A tyrosine on one strand of the target, a DUF2283 domain-containing protein from Oscillatoriales, lies among small side chains in a site bordered by acidic and basic residues. The binder is an antibody Fv, numbered sequentially along each chain. All structures and binding effects described here are inferred by computation, not observed.

Target sequence: MEITVDNAVDAAYIRLSSSEIVDSETVSDDIIFDYDKDDRVIGVEVLRFSRQQLDNLLKTIPFESESQKSELINLWNFKRAIA

Starting design: VH: EVQLVQSGAEVKKPGASVKVSCKASGYTFTDIGLYWVRQAPGQGLEWIGEIIPEEGEINFNEKFKSRATLTVDTSTSTAYLELSSLRSEDTAVYYCARHGFRMYWGQGTLVTVSS VL: DIQMTQSPSSLSASVGDRVTITCKASQNIDEFLAWFQQKPGKAPKGLIRSFFPANSGVPSRFSGSGSGTDFTLTISSLQPEDFATYYCQQYYNTPRTFGQGTKVEIK

In silico complex, binder last:
């Protein structure tokens, strides 16, 4: 899992897996999901990154495991600390 | 989903101004900025500038700073590039593009400057 | 301003070849590099942002690598539809700047 942040435009991308993106859906105002061919969420575009609450993001993402969720928590907190 | 639809081609004389529009849909327009790029015939891509709607922050390529104006109309979700004091070397296709990690571009607007 | 220098300026390759295009920044840009594909008469299309697919439908044969000042776009098995011009762009600072482009022709 990787998180990339563009602080200049206040956006982030969360790469959940390396699968090909076949479709995308805006699931809330600032959260866009990228899906693979099996309708798994494989990436998340986040607008207004500085304003996003981690708890809301954790409720929104359909994690495949607790370890995936824990990895996001650690990476998110790191990226927010250095933003 | 996300779409950027630009205004039609324009023909201008040297010294005139042009205003290109870019109508956005499929996302919350005020939550991320737009940038403008141009491409002269047979040439590469040249970044003109950007506008960040929430803060109203504008950053320019220094080359265009004195002649370019970037604005938005949030009620119509439309961004504008105005380029004044046109010269023949301003002949190009002008593109708008959304910031963010998913990369969305308008279809382009050909501006031709000839006497 | 950060200058972006691509090499080669053009290349020809056969279907199935591994193709690499390099992009060098005049200063450190960390990971903040994007790759675009442009077909004749079309708007540029994002391929890779940093090292991730930038759009739906970007084939897995496209990958980005590098950091700092030296970056590479790799096409692992060139396909006929990959005929295009490829551009790199830094988004580390303003003004955003593009490489001069690399034209890829299929033999």
């Amino acid at each position: 899992m990787e998180i990339t942040v563009d602080n200049a435009v206040d956006a982030a991308y969360i790469r959940l897996s390396s699968s090909e993106i076949v479709d995308s859906e805006t699931v809330s105002d600032d959260i866009i999901f990228d899906y693979d061919k099996d309708d798994r969420v494989i990436g998340v575009e986040v607008l207004r990154f500085s304003r996003q609450q981690l708890d809301n993001l954790l409720k929104t993402i359909p994690f495949e495991s607790e370890s995936q969720k824990s990895e996001l928590i650690n990476l998110w907190n790191f990226k927010r600390a250095i933003a | 989903e996300v779409q950027l639809v630009q205004s039609g081609a324009e023909v201008k004389k040297p010294g005139a101004s042009v205003k290109v529009s870019c109508k956005a849909s499929g996302y919350t327009f005020t939550d991320i900025g737009l940038y403008w790029v141009r491409q002269a015939p047979g040439q590469g891509l040249e970044w003109i500038g950007e506008i960040i709607p929430e803060e109203g922050e504008i950053n320019f390529n220094e080359k265009f700073k004195s002649r370019a104006t970037l604005t938005v109309d949030t009620s119509t979700s439309t961004a504008y590039l105005e380029l004044s004091s046109l010269r023949s070397e301003d002949t190009a296709v002008y593109y708008c593009a959304r910031h963010g990690f998913r990369m969305y571009w308008g279809q382009g607007t050909l501006v031709t400057v000839s006497s | 301003d950060i200058q972006m220098t691509q090499s080669p300026s053009s290349l020809s390759a056969s279907v199935g070849d591994r193709v690499t295009i390099t992009c060098k920044a005049s200063q450190n840009i960390d990971e903040f590099l994007a790759w675009f594909q442009q077909k004749p008469g079309k708007a540029p299309k994002g391929l890779i942002r940093s090292f991730f697919p930038a759009n739906s439908g970007v084939p897995s044969r496209f990958s980005g690598s590098g950091s700092g000042t030296d970056f590479t776009l790799t096409i692992s098995s060139l396909q006929p539809e990959d005929f295009a011009t490829y551009y790199c762009q830094q988004y580390y600072n303003t003004p955003r700047t593009f490489g001069q482009g690399t034209k890829v022709e299929i033999k």

At the start, heavy-chain Phe101 rests against that tyrosine, the target's Tyr13, and its neighbors. Heavy-chain Arg98 pairs with target Glu45, and light-chain Arg49 with target Asp6. Each candidate is made from and compared with the reference, the best design so far.

## Candidate 1

Does heavy-chain E55D improve predicted binding? No, it makes it worse. Glu55, in CDR-H2, has no stable contact with the target, and with the shorter Asp the complex cannot be placed reliably. The contacts do not explain the loss, and Glu55 stays.

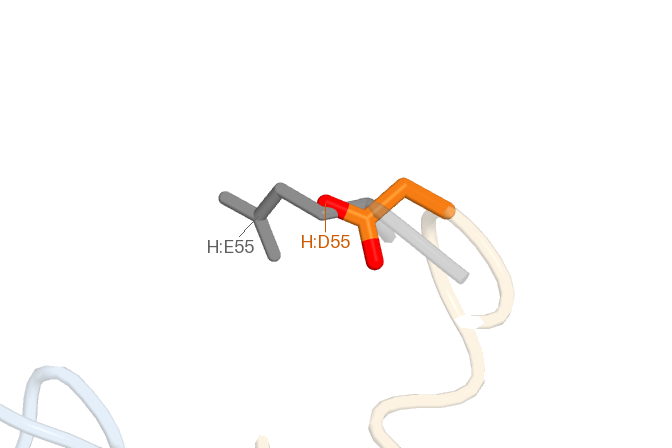
Heavy-chain E55D is laid onto the earlier pose, with the old side chain gray and the new one orange; target residues, blue in these close-ups, are too distant to appear. In every panel, a dashed line is a polar contact in that particular model; the text goes by what most predictions agree on, which may be fewer bonds.

## Candidate 2

The light-chain F52N variant is predicted to outbind the reference: agree or disagree? Agree. In CDR-L2, Phe52 lies against target Glu2, Tyr13 and Arg15, whereas Asn52 touches Arg15 and hydrogen-bonds to it. A small polar amide may suit this partly charged surface better than an aromatic ring. F52N joins the reference.

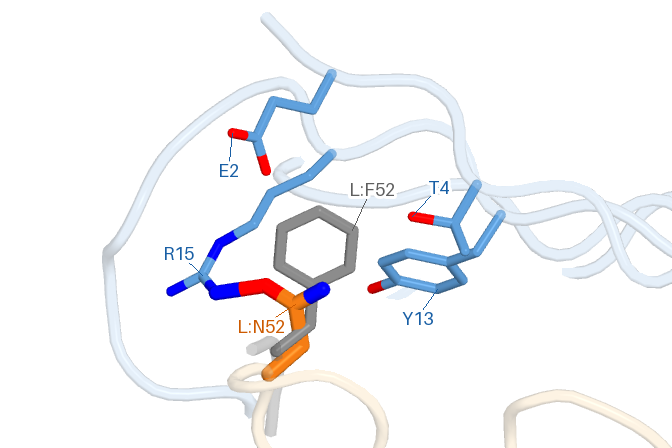
Light-chain F52N is shown with target Glu2, Thr4, Tyr13 and Arg15.

## Candidate 3

How is predicted binding affected by heavy-chain I32F? Very negatively. Ile32 of CDR-H1 makes a hydrophobic contact with target Leu47, and the Phe variant has no dependable binding pose. Both side chains are nonpolar, so the ring's size or shape is the likely problem. Ile32 is retained.

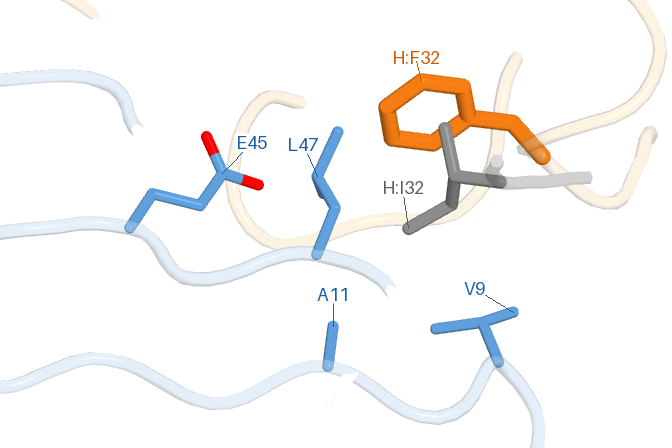
Heavy-chain I32F is shown with target Val9, Ala11, Glu45 and Leu47.

## Candidate 4

Does heavy-chain E54I strengthen binding in the model? No, it makes it far worse. In the reference, Glu54 of CDR-H2 forms salt bridges with target Arg48 and Arg51. Isoleucine cannot pair with either charge, which probably explains why no convincing complex emerges. Glu54 stays.

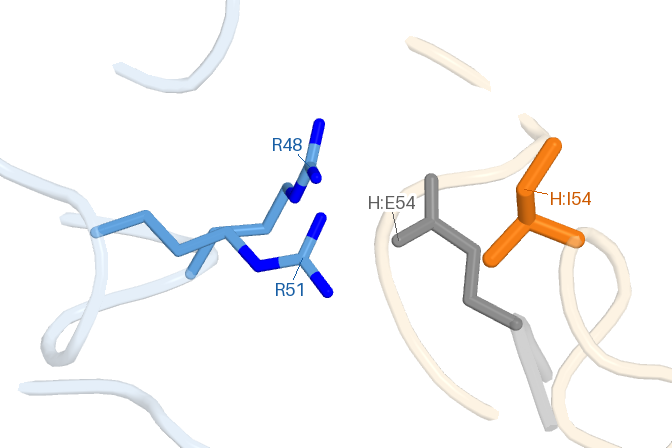
Heavy-chain E54I is shown with target Arg48 and Arg51.

## Candidate 5

The heavy-chain G26Y/D31E variant is expected to bind better than the reference: agree or disagree? Disagree; it is predicted to bind far worse. In CDR-H1, the Gly26 backbone hydrogen-bonds to target Thr26, while Asp31 pairs with target Arg48 but sits near the like-charged Asp30. The variant has no reliable pose. Tyr adds bulk and Glu lengthens an acid beside another acid, but their effects cannot be separated. Neither is kept.

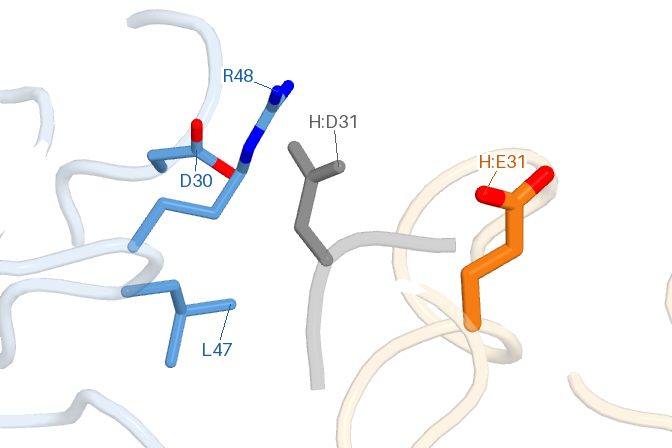
Heavy-chain D31E is laid onto the earlier pose beside target Asp30, Leu47 and Arg48.

## Candidate 6

How does computed binding respond to heavy-chain H99M/light-chain P53W? Negatively. Met99 in CDR-H3 touches target Val9, as His99 does. In CDR-L2, Pro53 only grazes target Arg15 and Ile21, whereas Trp53 lies against Thr4, Tyr13 and Arg15.

The pose shifts and new contacts form, including a backbone hydrogen bond from light-chain Ala54 to target Arg15. However, light-chain Asn52 loses its bond to Arg15, and light-chain Gly57 its backbone bond to target Ile21. The large ring may displace the loop, though neither substitution is tested alone. Both are dropped.

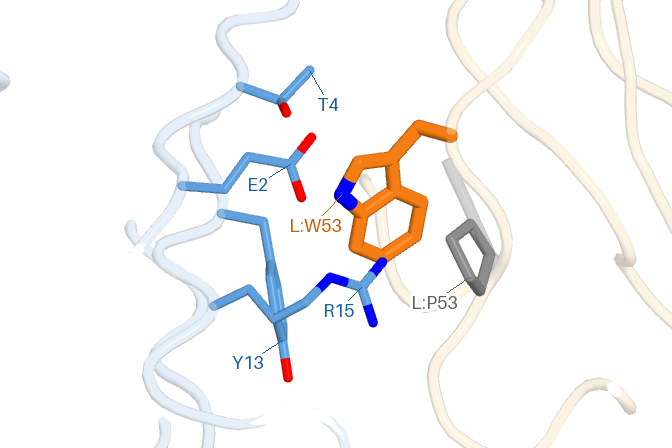
Light-chain P53W is shown with target Glu2, Thr4, Tyr13 and Arg15, the old binder laid onto the new pose.

## Candidate 7

Does light-chain R96Y improve predicted binding? No, it is roughly neutral. Arg96 in CDR-L3 just brushes target Ala8 and Val9, and Tyr96 brushes only Ala8. With so little contact, exchanging a charge for a ring seems to matter little. The reference is unchanged.

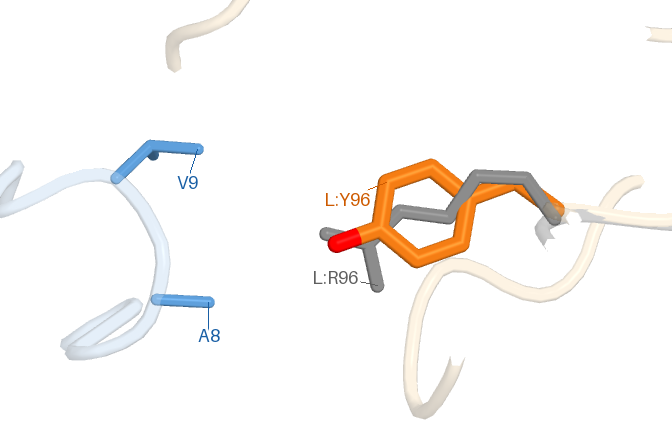
Light-chain R96Y is shown with target Ala8 and Val9.

## Candidate 8

The heavy-chain E54I/light-chain S56G variant beats the reference in modelled binding: agree or disagree? Disagree; it fares far worse, without a trustworthy pose. Ile54 again removes the acid that pairs with target Arg48 and Arg51, and Gly56 removes a CDR-L2 side chain next to target Ile21 and Val22. E54I alone already causes a large loss, so little can be concluded about S56G. Neither is carried forward.

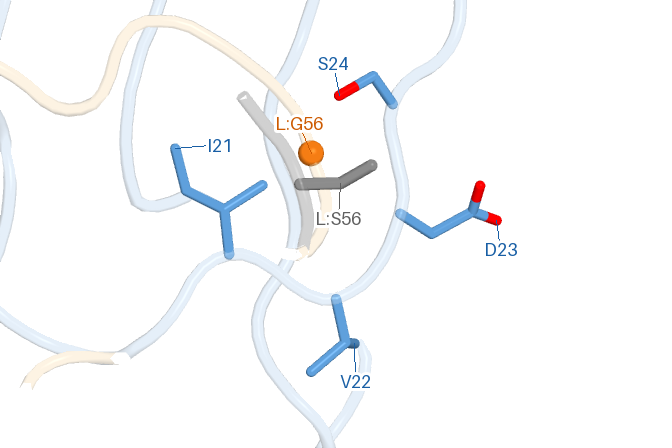
Light-chain S56G is shown with target Ile21, Val22, Asp23 and Ser24.

## Candidate 9

How is expected binding affected by light-chain Y91H? Positively. Tyr91 in CDR-L3 rests on target Asp6, while His91 has no persistent contact at this stage. Elsewhere, light-chain Phe32 meets Asp6, heavy-chain Ile32 reaches target Val9, and light-chain Asn52 switches its hydrogen bond from target Arg15 to Thr4. Heavy-chain Phe101 loses touch with target Val5. The benefit may be indirect, with the smaller ring letting its neighbors settle. Y91H enters the reference.

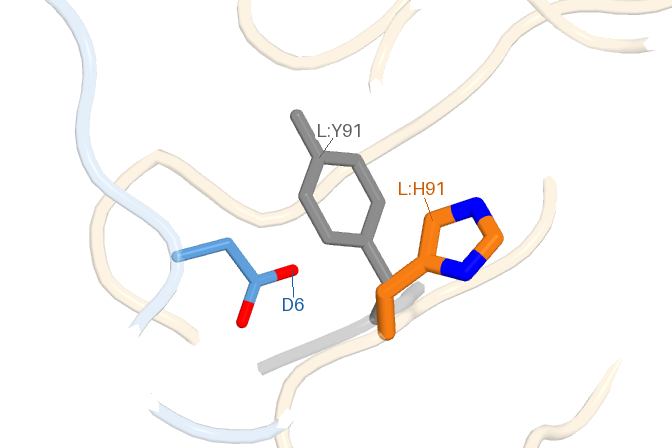
Light-chain Y91H is shown with target Asp6.

## Candidate 10

Does heavy-chain G26V improve computed binding? No, it weakens it. The backbone hydrogen bond from Gly26 to target Thr26 disappears, and Val26 makes no lasting contact. Heavy-chain Phe101 gains contact with target Glu45, but heavy-chain Asp31 parts from target Asp30 and light-chain Ser56 from target Val22. Glycine may allow a loop shape that larger residues resist, which would also fit the result with G26Y/D31E. Gly26 stays.

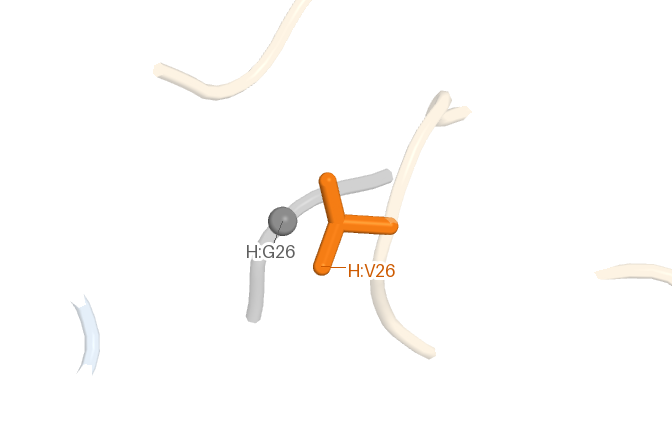
Heavy-chain G26V is shown with no target residue near enough to draw.

## Candidate 11

The heavy-chain I32L/light-chain E31G variant is predicted to be a better binder than the reference: agree or disagree? Disagree; it is far worse, and its pose is unresolved. Heavy-chain Ile32 fits against target Val9 and Leu47, while Glu31 in CDR-L1 hardly reaches target Thr4. Leu branches differently from Ile, so a poor fit would echo I32F, but glycine could also loosen CDR-L1. The cause remains open, and both substitutions are discarded.

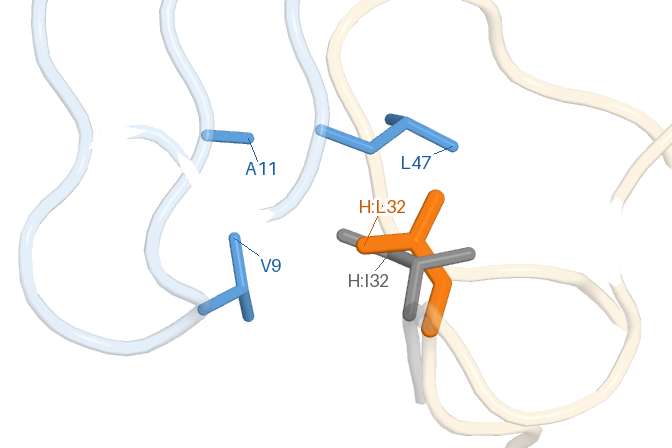
Heavy-chain I32L is shown with target Val9, Ala11 and Leu47.

## Candidate 12

What does heavy-chain R102H do to predicted binding? It improves it. Arg102 in CDR-H3 forms a salt bridge with target Asp34, a hydrogen bond to Ser24 and a backbone bond to Glu45. His102 keeps the backbone bond, hydrogen-bonds to both Asp34 and Glu45, and touches the target's Ile32. A compact ring that bonds to both acids seems to compensate for the lost salt bridge.

In CDR-H1, Thr28 gains contact with target Asp29 and Asp31 with target Leu47. Gly26 loses its bond to target Thr26, so that bond appears dispensable. R102H is carried forward.

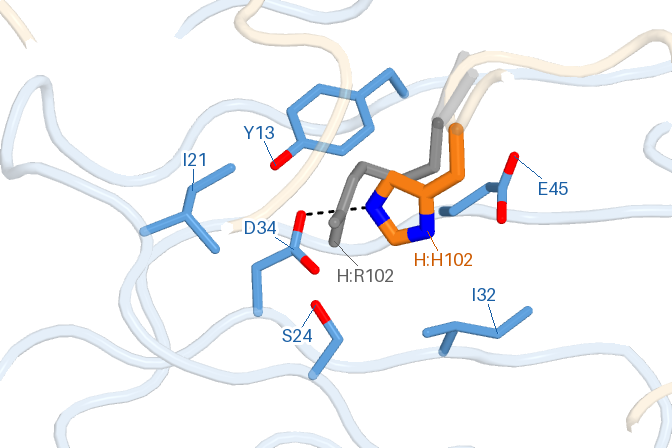
Heavy-chain R102H is shown with target residues including Ser24, Ile32, Asp34 and Glu45.

## Candidate 13

Does heavy-chain D31R/light-chain R96Y improve modelled binding? Yes. Heavy-chain Asp31 pairs with target Arg48 but lies close to the acidic Asp29 and Asp30. Arg31 reverses this, forming salt bridges with both acids and keeping contact with Leu47, although it now faces a like charge in Arg48. Light-chain Tyr96 again only skims target Ala8.

Heavy-chain Gly26 regains its bond to target Thr26, and light-chain Ser60 hydrogen-bonds to target Glu20. Because R96Y alone is neutral in an earlier reference, D31R is the likelier source of the gain. Both join the reference.

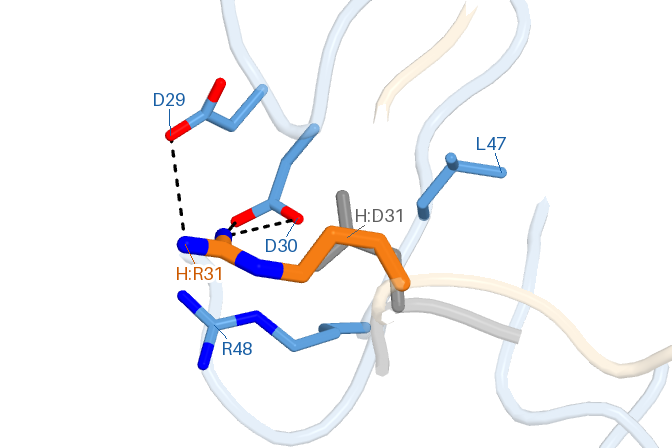
Heavy-chain D31R is shown with target Asp29, Asp30, Leu47 and Arg48.

## Candidate 14

The light-chain F51Y variant is expected to outbind the reference: agree or disagree? Disagree; it is about equal. This CDR-L2 position hydrogen-bonds to target Arg15 through its backbone with either residue, and the added hydroxyl finds no partner on the target. Phe51 stays.

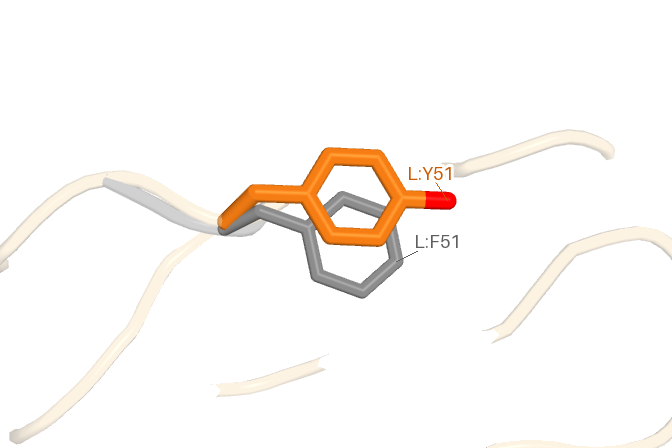
Light-chain F51Y is shown with no target residue close enough to draw.

## Candidate 15

How is predicted binding affected by heavy-chain R31Y? Hardly at all. Like Arg31, Tyr31 lies against target Asp29, Asp30, Leu47 and Arg48. It gives up the salt bridges to the acids, but replaces the repulsion from Arg48 with a hydrogen bond. Heavy-chain Thr28 moves its bond from the side chain of target Asp29 to the backbone. The tie suggests that covering this patch without a negative charge matters more than supplying a positive one. Arg31 is retained.

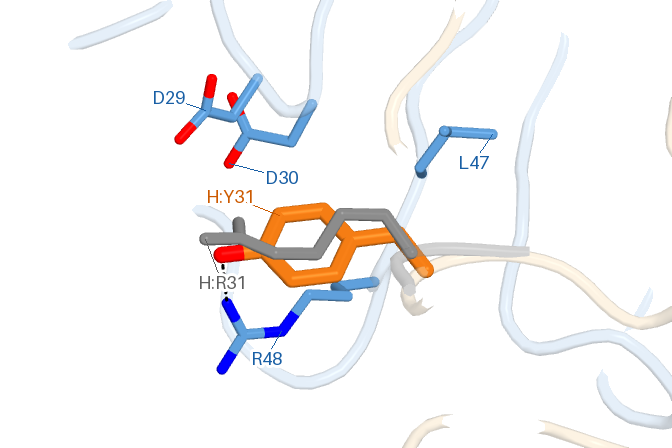
Heavy-chain R31Y is shown with target Asp29, Asp30, Leu47 and Arg48.

## The resulting design

Candidate 13 is the best overall, carrying heavy-chain D31R/R102H and light-chain F52N/Y91H/R96Y. It is predicted to bind far better than the starting design, with a confidently modelled interface.

Final design: VH: EVQLVQSGAEVKKPGASVKVSCKASGYTFTRIGLYWVRQAPGQGLEWIGEIIPEEGEINFNEKFKSRATLTVDTSTSTAYLELSSLRSEDTAVYYCARHGFHMYWGQGTLVTVSS VL: DIQMTQSPSSLSASVGDRVTITCKASQNIDEFLAWFQQKPGKAPKGLIRSFNPANSGVPSRFSGSGSGTDFTLTISSLQPEDFATYYCQQHYNTPYTFGQGTKVEIK

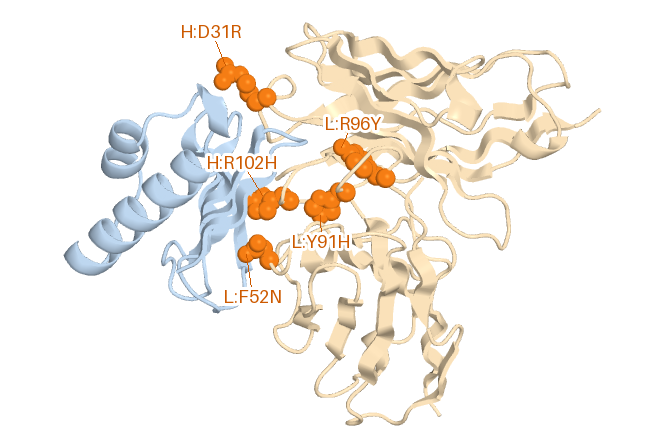
The final complex shows the target in pale blue, the binder in pale orange and the side chains that differ from the start as orange spheres.

## What this target wants

The predictions favor an interface centered on heavy-chain Phe101, against target Tyr13 and its neighbors, with heavy-chain Arg98 paired to target Glu45 and light-chain Arg49 to target Asp6. These contacts persist, though none is tested by substitution.

In the heavy chain, the predictions favor an acid at 54 for target Arg48 and Arg51, Ile at 32 against Val9 and Leu47, and His at 102 between Asp34 and Glu45. Position 31 does best with Arg or Tyr across the mixed charges of Asp29, Asp30 and Arg48. In the light chain, they favor smaller polar residues over large aromatics at 52 and 91: in the final model, Asn52 hydrogen-bonds to target Thr4 and His91 to Asp6. Light-chain positions 51 and 96 tolerate tyrosine without a clear gain.

The predictions argue against removing the charge at heavy-chain 54, shortening heavy-chain Glu55, enlarging heavy-chain Gly26 or Ile32, and keeping an acid at heavy-chain 31. Bulk at light-chain 53 also deserves caution, although that evidence comes only from a paired substitution.